Scientist: The target is a YbjN domain-containing protein from Eubacteriales, possibly just one domain of it: MSLFRLLYEILSQNGWEFDFDDKNGIIKLEISGINTDFYSFLLVDEEQESLLCNTHIKQRIPPSKRLEVCDFMCRVNYELVNGNLEMDMDNGEIRYRTYLDLADAHPSQDQILNVIWNGVVGFDTYYPGLMKLIYGDYTAEEAAAFCSEDI

The starting nanobody, numbered sequentially along its chain, is: QVQLVESGGGSVQAGGSLRLSCAASGNISSIKTIGWFRQGPGKEREGVASIHRRYDPIYYTDSVKGRFTISQDNAKNTIYLQMNSLKPEDTAMYFCAGGTNRQRLKLSEDDVNYWGRGTQVTVSS

Modelled complex:
Amino acid sequence: MSLFRLLYEILSQNGWEFDFDDKNGIIKLEISGINTDFYSFLLVDEEQESLLCNTHIKQRIPPSKRLEVCDFMCRVNYELVNGNLEMDMDNGEIRYRTYLDLADAHPSQDQILNVIWNGVVGFDTYYPGLMKLIYGDYTAEEAAAFCSEDI
Amino acid sequence: QVQLVESGGGSVQAGGSLRLSCAASGNISSIKTIGWFRQGPGKEREGVASIHRRYDPIYYTDSVKGRFTISQDNAKNTIYLQMNSLKPEDTAMYFCAGGTNRQRLKLSEDDVNYWGRGTQVTVSS
Repeated sequence: MSLFRLLYEILSQNGWEFDFDDKNGIIKLEISGINTDFYSFLLVDEEQESLLCNTHIKQRIPPSKRLEVCDFMCRVNYELVNGNLEMDMDNGEIRYRTYLDLADAHPSQDQILNVIWNGVVGFDTYYPGLMKLIYGDYTAEEAAAFCSEDI
Repeated sequence: QVQLVESGGGSVQAGGSLRLSCAASGNISSIKTIGWFRQGPGKEREGVASIHRRYDPIYYTDSVKGRFTISQDNAKNTIYLQMNSLKPEDTAMYFCAGGTNRQRLKLSEDDVNYWGRGTQVTVSS
């Protein structure tokens, strides 16, 4: 059984709601967070035996804010243990990327769930600071500190 | 089928504390998100706090942040709401609620599958 087919079977057997793009090897999940809705794309690299999850929001970063968001992401990413925020500088698409290196092993159900949830929880944690940076009057430093306040 | 049973309600002076408990029984593995709602006299029911049974984060409504703490004890299948610095406006019937939707971090009223009977909290000035 391919790793991609294994993911499909695990998610289906556990009652997850998702879109399955067999042609492109992509599973799409919609997950409601605390602060916003997230769109996660689960991808398999069969040759390298790895699982990648890209978690997005609907909003693109406006051109005038992209450098400040880079500053924000740099501050946040330095403290992250699992995954990172990334932005396409040309179109403003922002995502939280997680992955799992399987190293010739089959993933457990919990490992699959964690790679998805770490992305959603990670992005949800920093989403309020991102919004205060884009729409409010926070600097990148203030926005990053705002998200870390309860640490 | 799941049953949720609240306890710990009562009367307290403003500034006091109460701890609510919610014991879950039945098919509890189906519950993904669990939390507390409240309904004050003549008001609509509102979400107070919720926790995902496996993952962080925890949700609190703004009016209780810093005063209320939700926690869980999975060995006892029980969640708690520690309510400190209580105010008269916290007076309400408090309901334990559970949702089964795997794709929600926060429990909204529309996602609730199981309700407890409620426990009264009265805060006098």

Colleague: All structures and binding effects here are model predictions, and experiments might show something different.

Scientist: The first candidate changes CDR3, with R to K at position 104 and L to P at position 105. What do the original residues touch?

Colleague: R104 rests on the target's S32, while L105 forms a backbone hydrogen bond with S32 and contacts G33, I34, W117 and V121. Computed binding goes down, with no reliable pose. Proline lacks a backbone NH and could disrupt that pairing, but the substitutions are not separated. The starting design remains the reference.

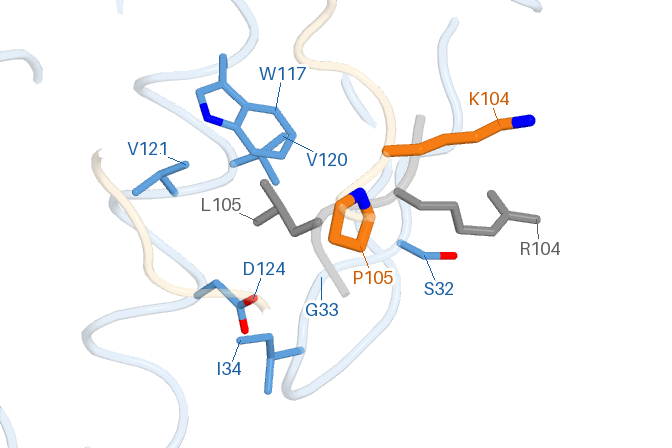
R104K and L105P near target S32, I34 and W117, with old side chains gray, new ones orange and target residues blue. In every panel, a dashed line is a polar contact in that particular model; the text counts only contacts that most of the models share.

Scientist: What about H to F at position 52, in CDR2?

Colleague: H52 only grazes the target's W117. With phenylalanine, computed binding goes up, and this becomes the reference. F52 packs against W117, as the binder's R54 now does too, though its L105 loses V121. A nonpolar ring probably suits the tryptophan better.

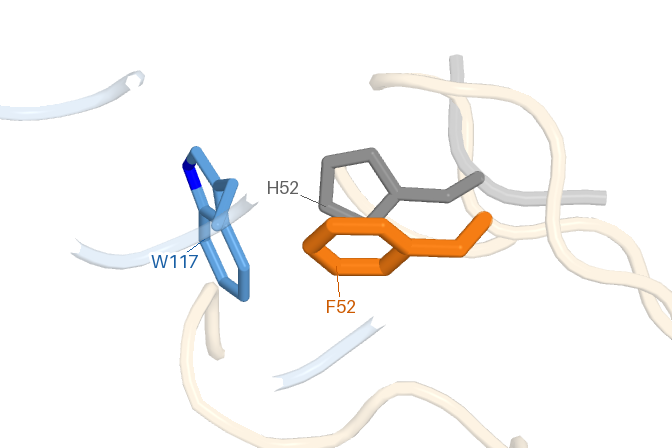
H52F beside target W117.

Scientist: And R to V at position 104, where arginine lies against the target's S32?

Colleague: Computed binding holds steady, so the reference stays. Valine hardly reaches S32 and the binder's P57 loses the target's V121, at no apparent cost.

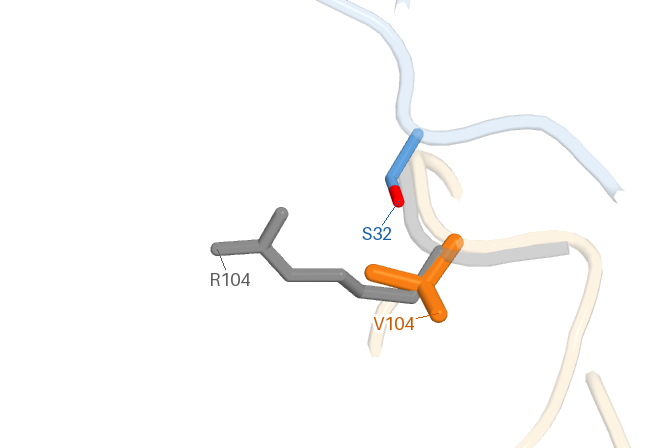
R104V beside target S32.

Scientist: Suppose that same contact with S32 is tested by R to A at position 104.

Colleague: There is no real change in computed binding. Alanine just brushes S32, suggesting that neither length nor charge matters much here.

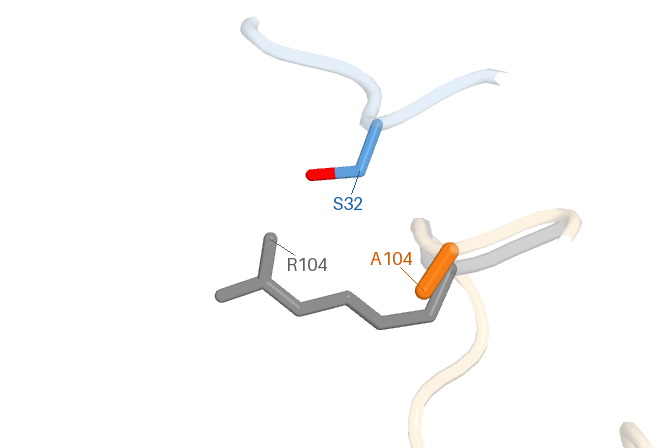
R104A beside target S32.

Scientist: How does CDR2 take R to W at position 54 together with P to I at position 57?

Colleague: R54 forms a salt bridge with the target's D110, hydrogen-bonds to N114 and leans on W117, while P57 touches I34 and V121. Computed binding stays level, and neither substitution is kept. W54 retains the N114 bond and packs on D110 and L113. I57 keeps proline's partners, while the binder's L105 loses I34. Gains and losses may cancel.

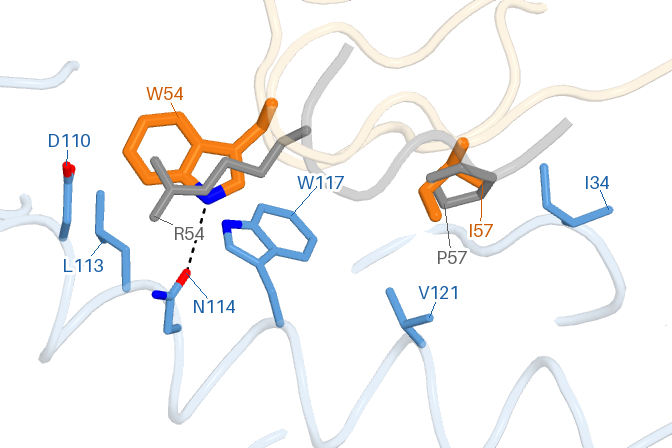
R54W and P57I with target I34, D110, L113, N114, W117 and V121.

Scientist: What happens with Y to E at position 55?

Colleague: Y55 hydrogen-bonds to the target's N114 and N118 and lies against N114, W117 and V121. Computed binding goes down sharply, and no dependable pose emerges. A negative charge is probably costly beside this partly hydrophobic helix face.

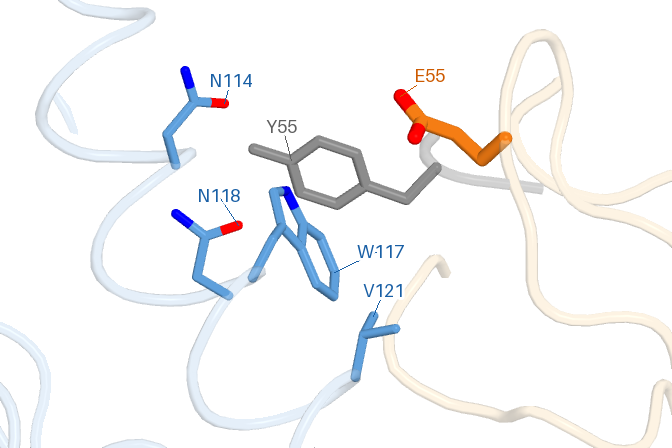
Y55E laid onto the earlier pose, near target N114, W117, N118 and V121.

Scientist: The binder's Y59 sits against the target's I34. What does Y to N at position 59 do?

Colleague: It leaves computed binding about where it was. Asparagine still reaches I34, so the ring appears dispensable, but the reference keeps tyrosine.

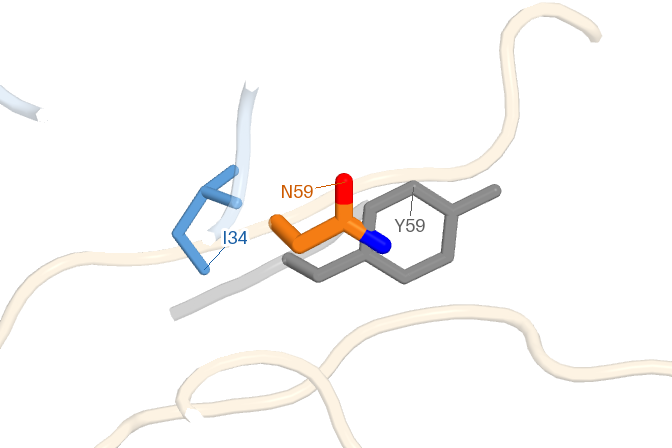
Y59N beside target I34.

Scientist: Take R to V at position 102 with Q to A at position 103, in CDR3.

Colleague: R102 hydrogen-bonds to the backbone of the target's N14 and rests on W16. Q103 fits against W16, E17 and I31, hydrogen-bonds to the backbones of E17 and E30, and pairs its own backbone with that of S32. Down goes computed binding, by a large margin, with no credible pose. Neither replacement offers side-chain hydrogen bonds, a likely cause, though the pair cannot show which loss matters more.

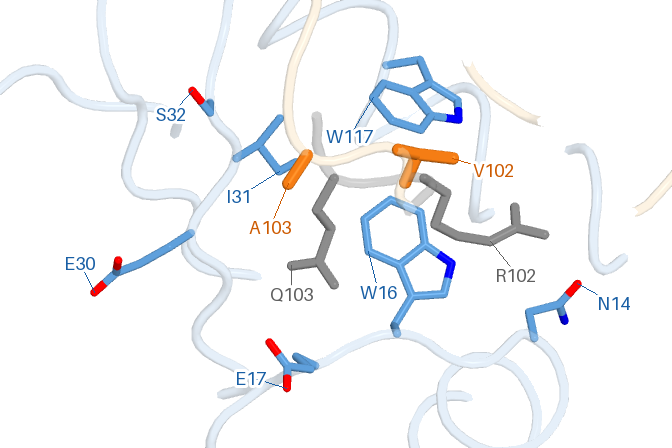
R102V and Q103A laid onto the earlier pose, near target N14, W16, E17, E30 and S32.

Scientist: And K to R at position 106, where lysine contacts the target's I34?

Colleague: Computed binding is essentially unchanged, and lysine stays. Arginine touches I34 too, presumably through a similar hydrocarbon stem.

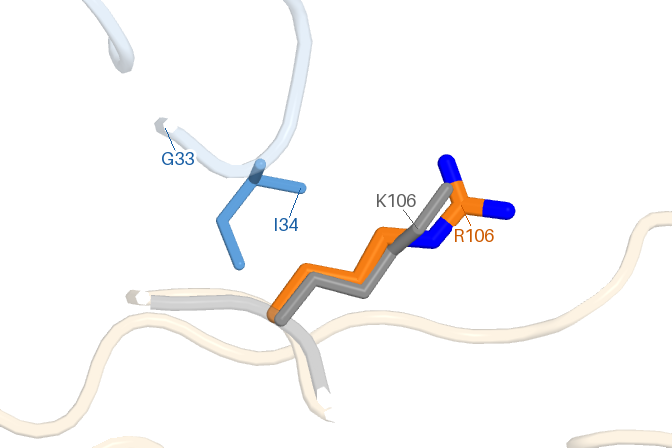
K106R near target G33 and I34.

Scientist: What about Q to N at position 103 alone?

Colleague: Glutamine there packs among the target's W16, E17 and I31 and bonds to the backbone at E17, E30 and S32. With asparagine, computed binding goes down steeply and the pose becomes uncertain. The amide is the same but one carbon closer to the chain, so reach is probably essential.

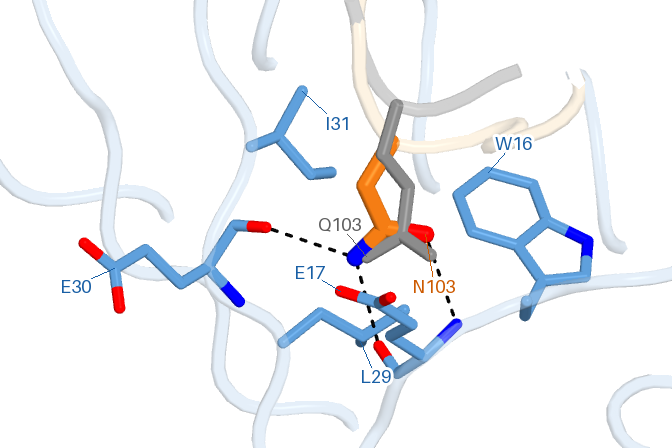
Q103N near target W16, E17, L29, E30 and I31.

Scientist: Now Y to S at position 55, where tyrosine bonds to the target's N114 and N118 and covers W117 and V121?

Colleague: Computed binding hardly moves, and the reference stands. Serine makes only faint contact with W117 and V121. That suggests glutamate's problem is its charge rather than the missing ring.

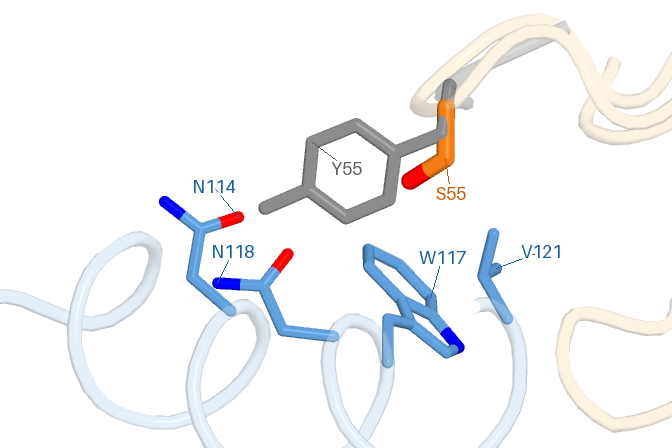
Y55S near target N114, W117, N118 and V121.

Scientist: How about P to V at position 57?

Colleague: Proline lies against the target's I34 and V121. This candidate sends computed binding up and becomes the reference. Valine has the same partners, and the binder's L105 loses I34, so contacts do not explain the gain. Removing proline might relax the loop, although isoleucine brings no gain when paired with W54.

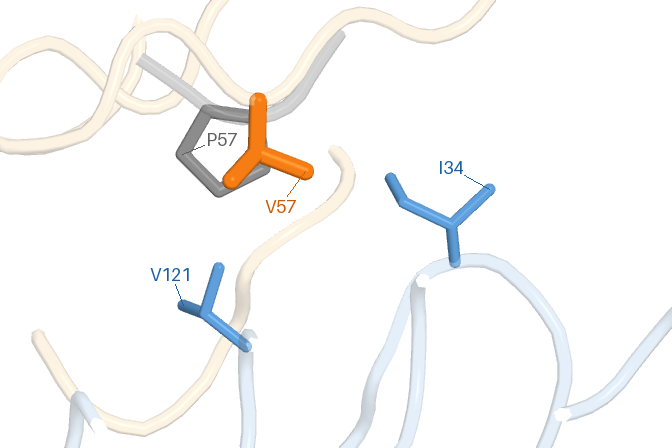
P57V beside target I34 and V121.

Scientist: Consider Y to T at position 55 plus Q to I at position 103.

Colleague: Y55 engages the target's N114, N118, W117 and V121, while Q103 sits among W16, E17 and I31 with its bonds to the target's backbone. Computed binding goes a long way down, leaving no trustworthy pose. Position 103 is the likelier cause, since isoleucine has no amide and position 55 accepts serine, but neither substitution is tested alone.

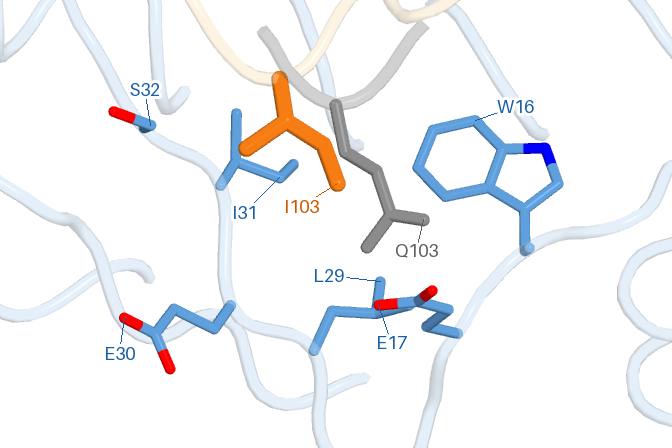
Q103I laid onto the earlier pose, near target W16, E17, E30, I31 and S32.

Scientist: What does D to N at position 111 do, in CDR3?

Colleague: D111 has no lasting contact with the target. Computed binding stays much the same, so the substitution is not adopted. N111 also stays clear, although the binder's L105 regains the target's I34.

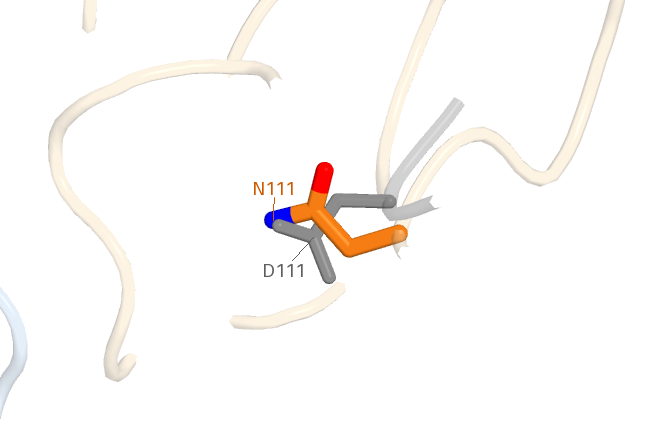
D111N, with no target residue close enough to draw.

Scientist: And S to E at position 108, another CDR3 residue without a stable target contact?

Colleague: The reference holds, as computed binding is similar. Glutamate finds no partner, which probably explains why its charge is tolerated. Again the binder's L105 picks up the target's I34.

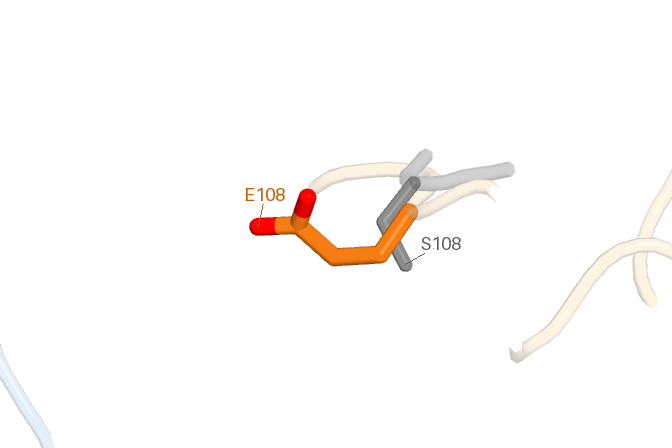
S108E, with no target residue close enough to draw.

Scientist: What if K to N at position 32, in the binder's CDR1, accompanies D to N at position 111?

Colleague: Neither original residue touches the target consistently. Computed binding goes up, and both substitutions enter the reference. Neither asparagine makes a steady contact, so the reason is unclear. Because D111N alone is neutral, the gain seems to need K32N, by itself or in combination.

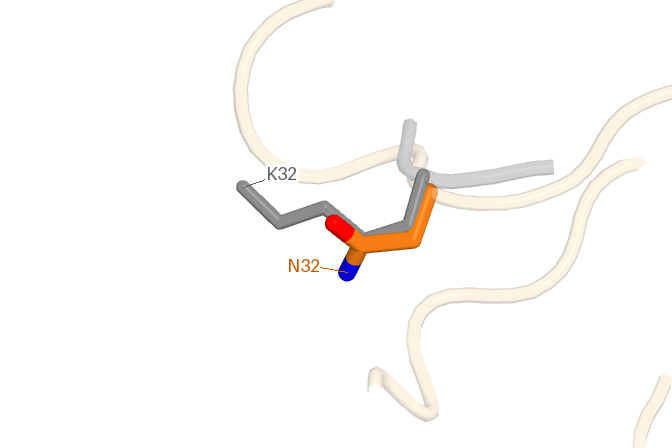
K32N, with no target residue close enough to draw.

Scientist: What about Y to H at position 55?

Colleague: Tyrosine still bonds to the target's N114 and N118 and packs against W117 and V121. No clear shift in computed binding follows, so it stays. Histidine keeps that packing without the hydrogen bonds, which suggests they contribute little.

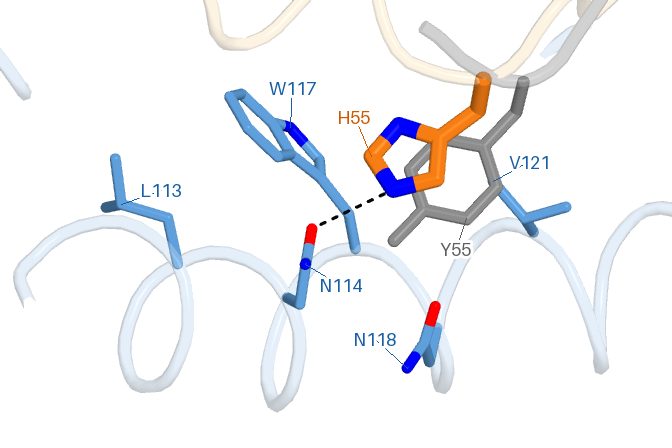
Y55H near target L113, N114, W117, N118 and V121.

Scientist: And V to S at position 57, where valine contacts the target's I34 and V121?

Colleague: Computed binding goes up, making this the reference. Serine scarcely touches either residue, but other contacts shift. The binder's N32 reaches W117, F52 gains V121, and Y55 bonds to the backbone of N118 while losing its bond to N114. R54 gives up its salt bridge with D110. A small, non-proline residue may let the loops settle differently against the helix.

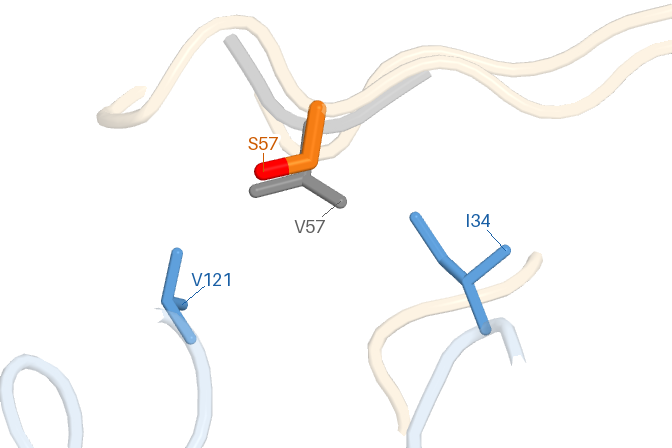
V57S beside target I34 and V121.

Scientist: Which design is best overall?

Colleague: That one, with computed binding far above the start and a confidently predicted interface. It carries K32N, H52F, P57S and D111N: QVQLVESGGGSVQAGGSLRLSCAASGNISSINTIGWFRQGPGKEREGVASIFRRYDSIYYTDSVKGRFTISQDNAKNTIYLQMNSLKPEDTAMYFCAGGTNRQRLKLSEDNVNYWGRGTQVTVSS

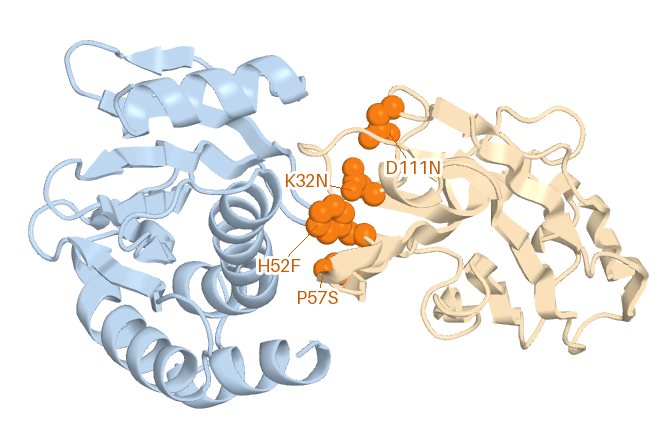
The final complex, with the target pale blue, the binder pale orange and side chains that differ from the start as orange spheres.

Scientist: So what does this target want from a binder?

Colleague: The predictions favor glutamine at binder position 103, long enough to bond to the target's backbone at E17 and E30. They favor keeping the backbone pairing of Q103 and L105 with the target's S32. R102, which bonds to the backbone of N14, is also worth retaining, though it and L105 are changed only in pairs.

On the target's helix, they favor phenylalanine at binder position 52 against W117 and V121, with serine at 57 and, for less clear reasons, asparagines at 32 and 111. Position 55 accepts tyrosine, histidine or serine, and positions 59, 104, 106 and 108 tolerate the replacements tried singly. The things to avoid are a shorter or nonpolar side chain at 103, a negative charge at 55 and, probably, proline at 105.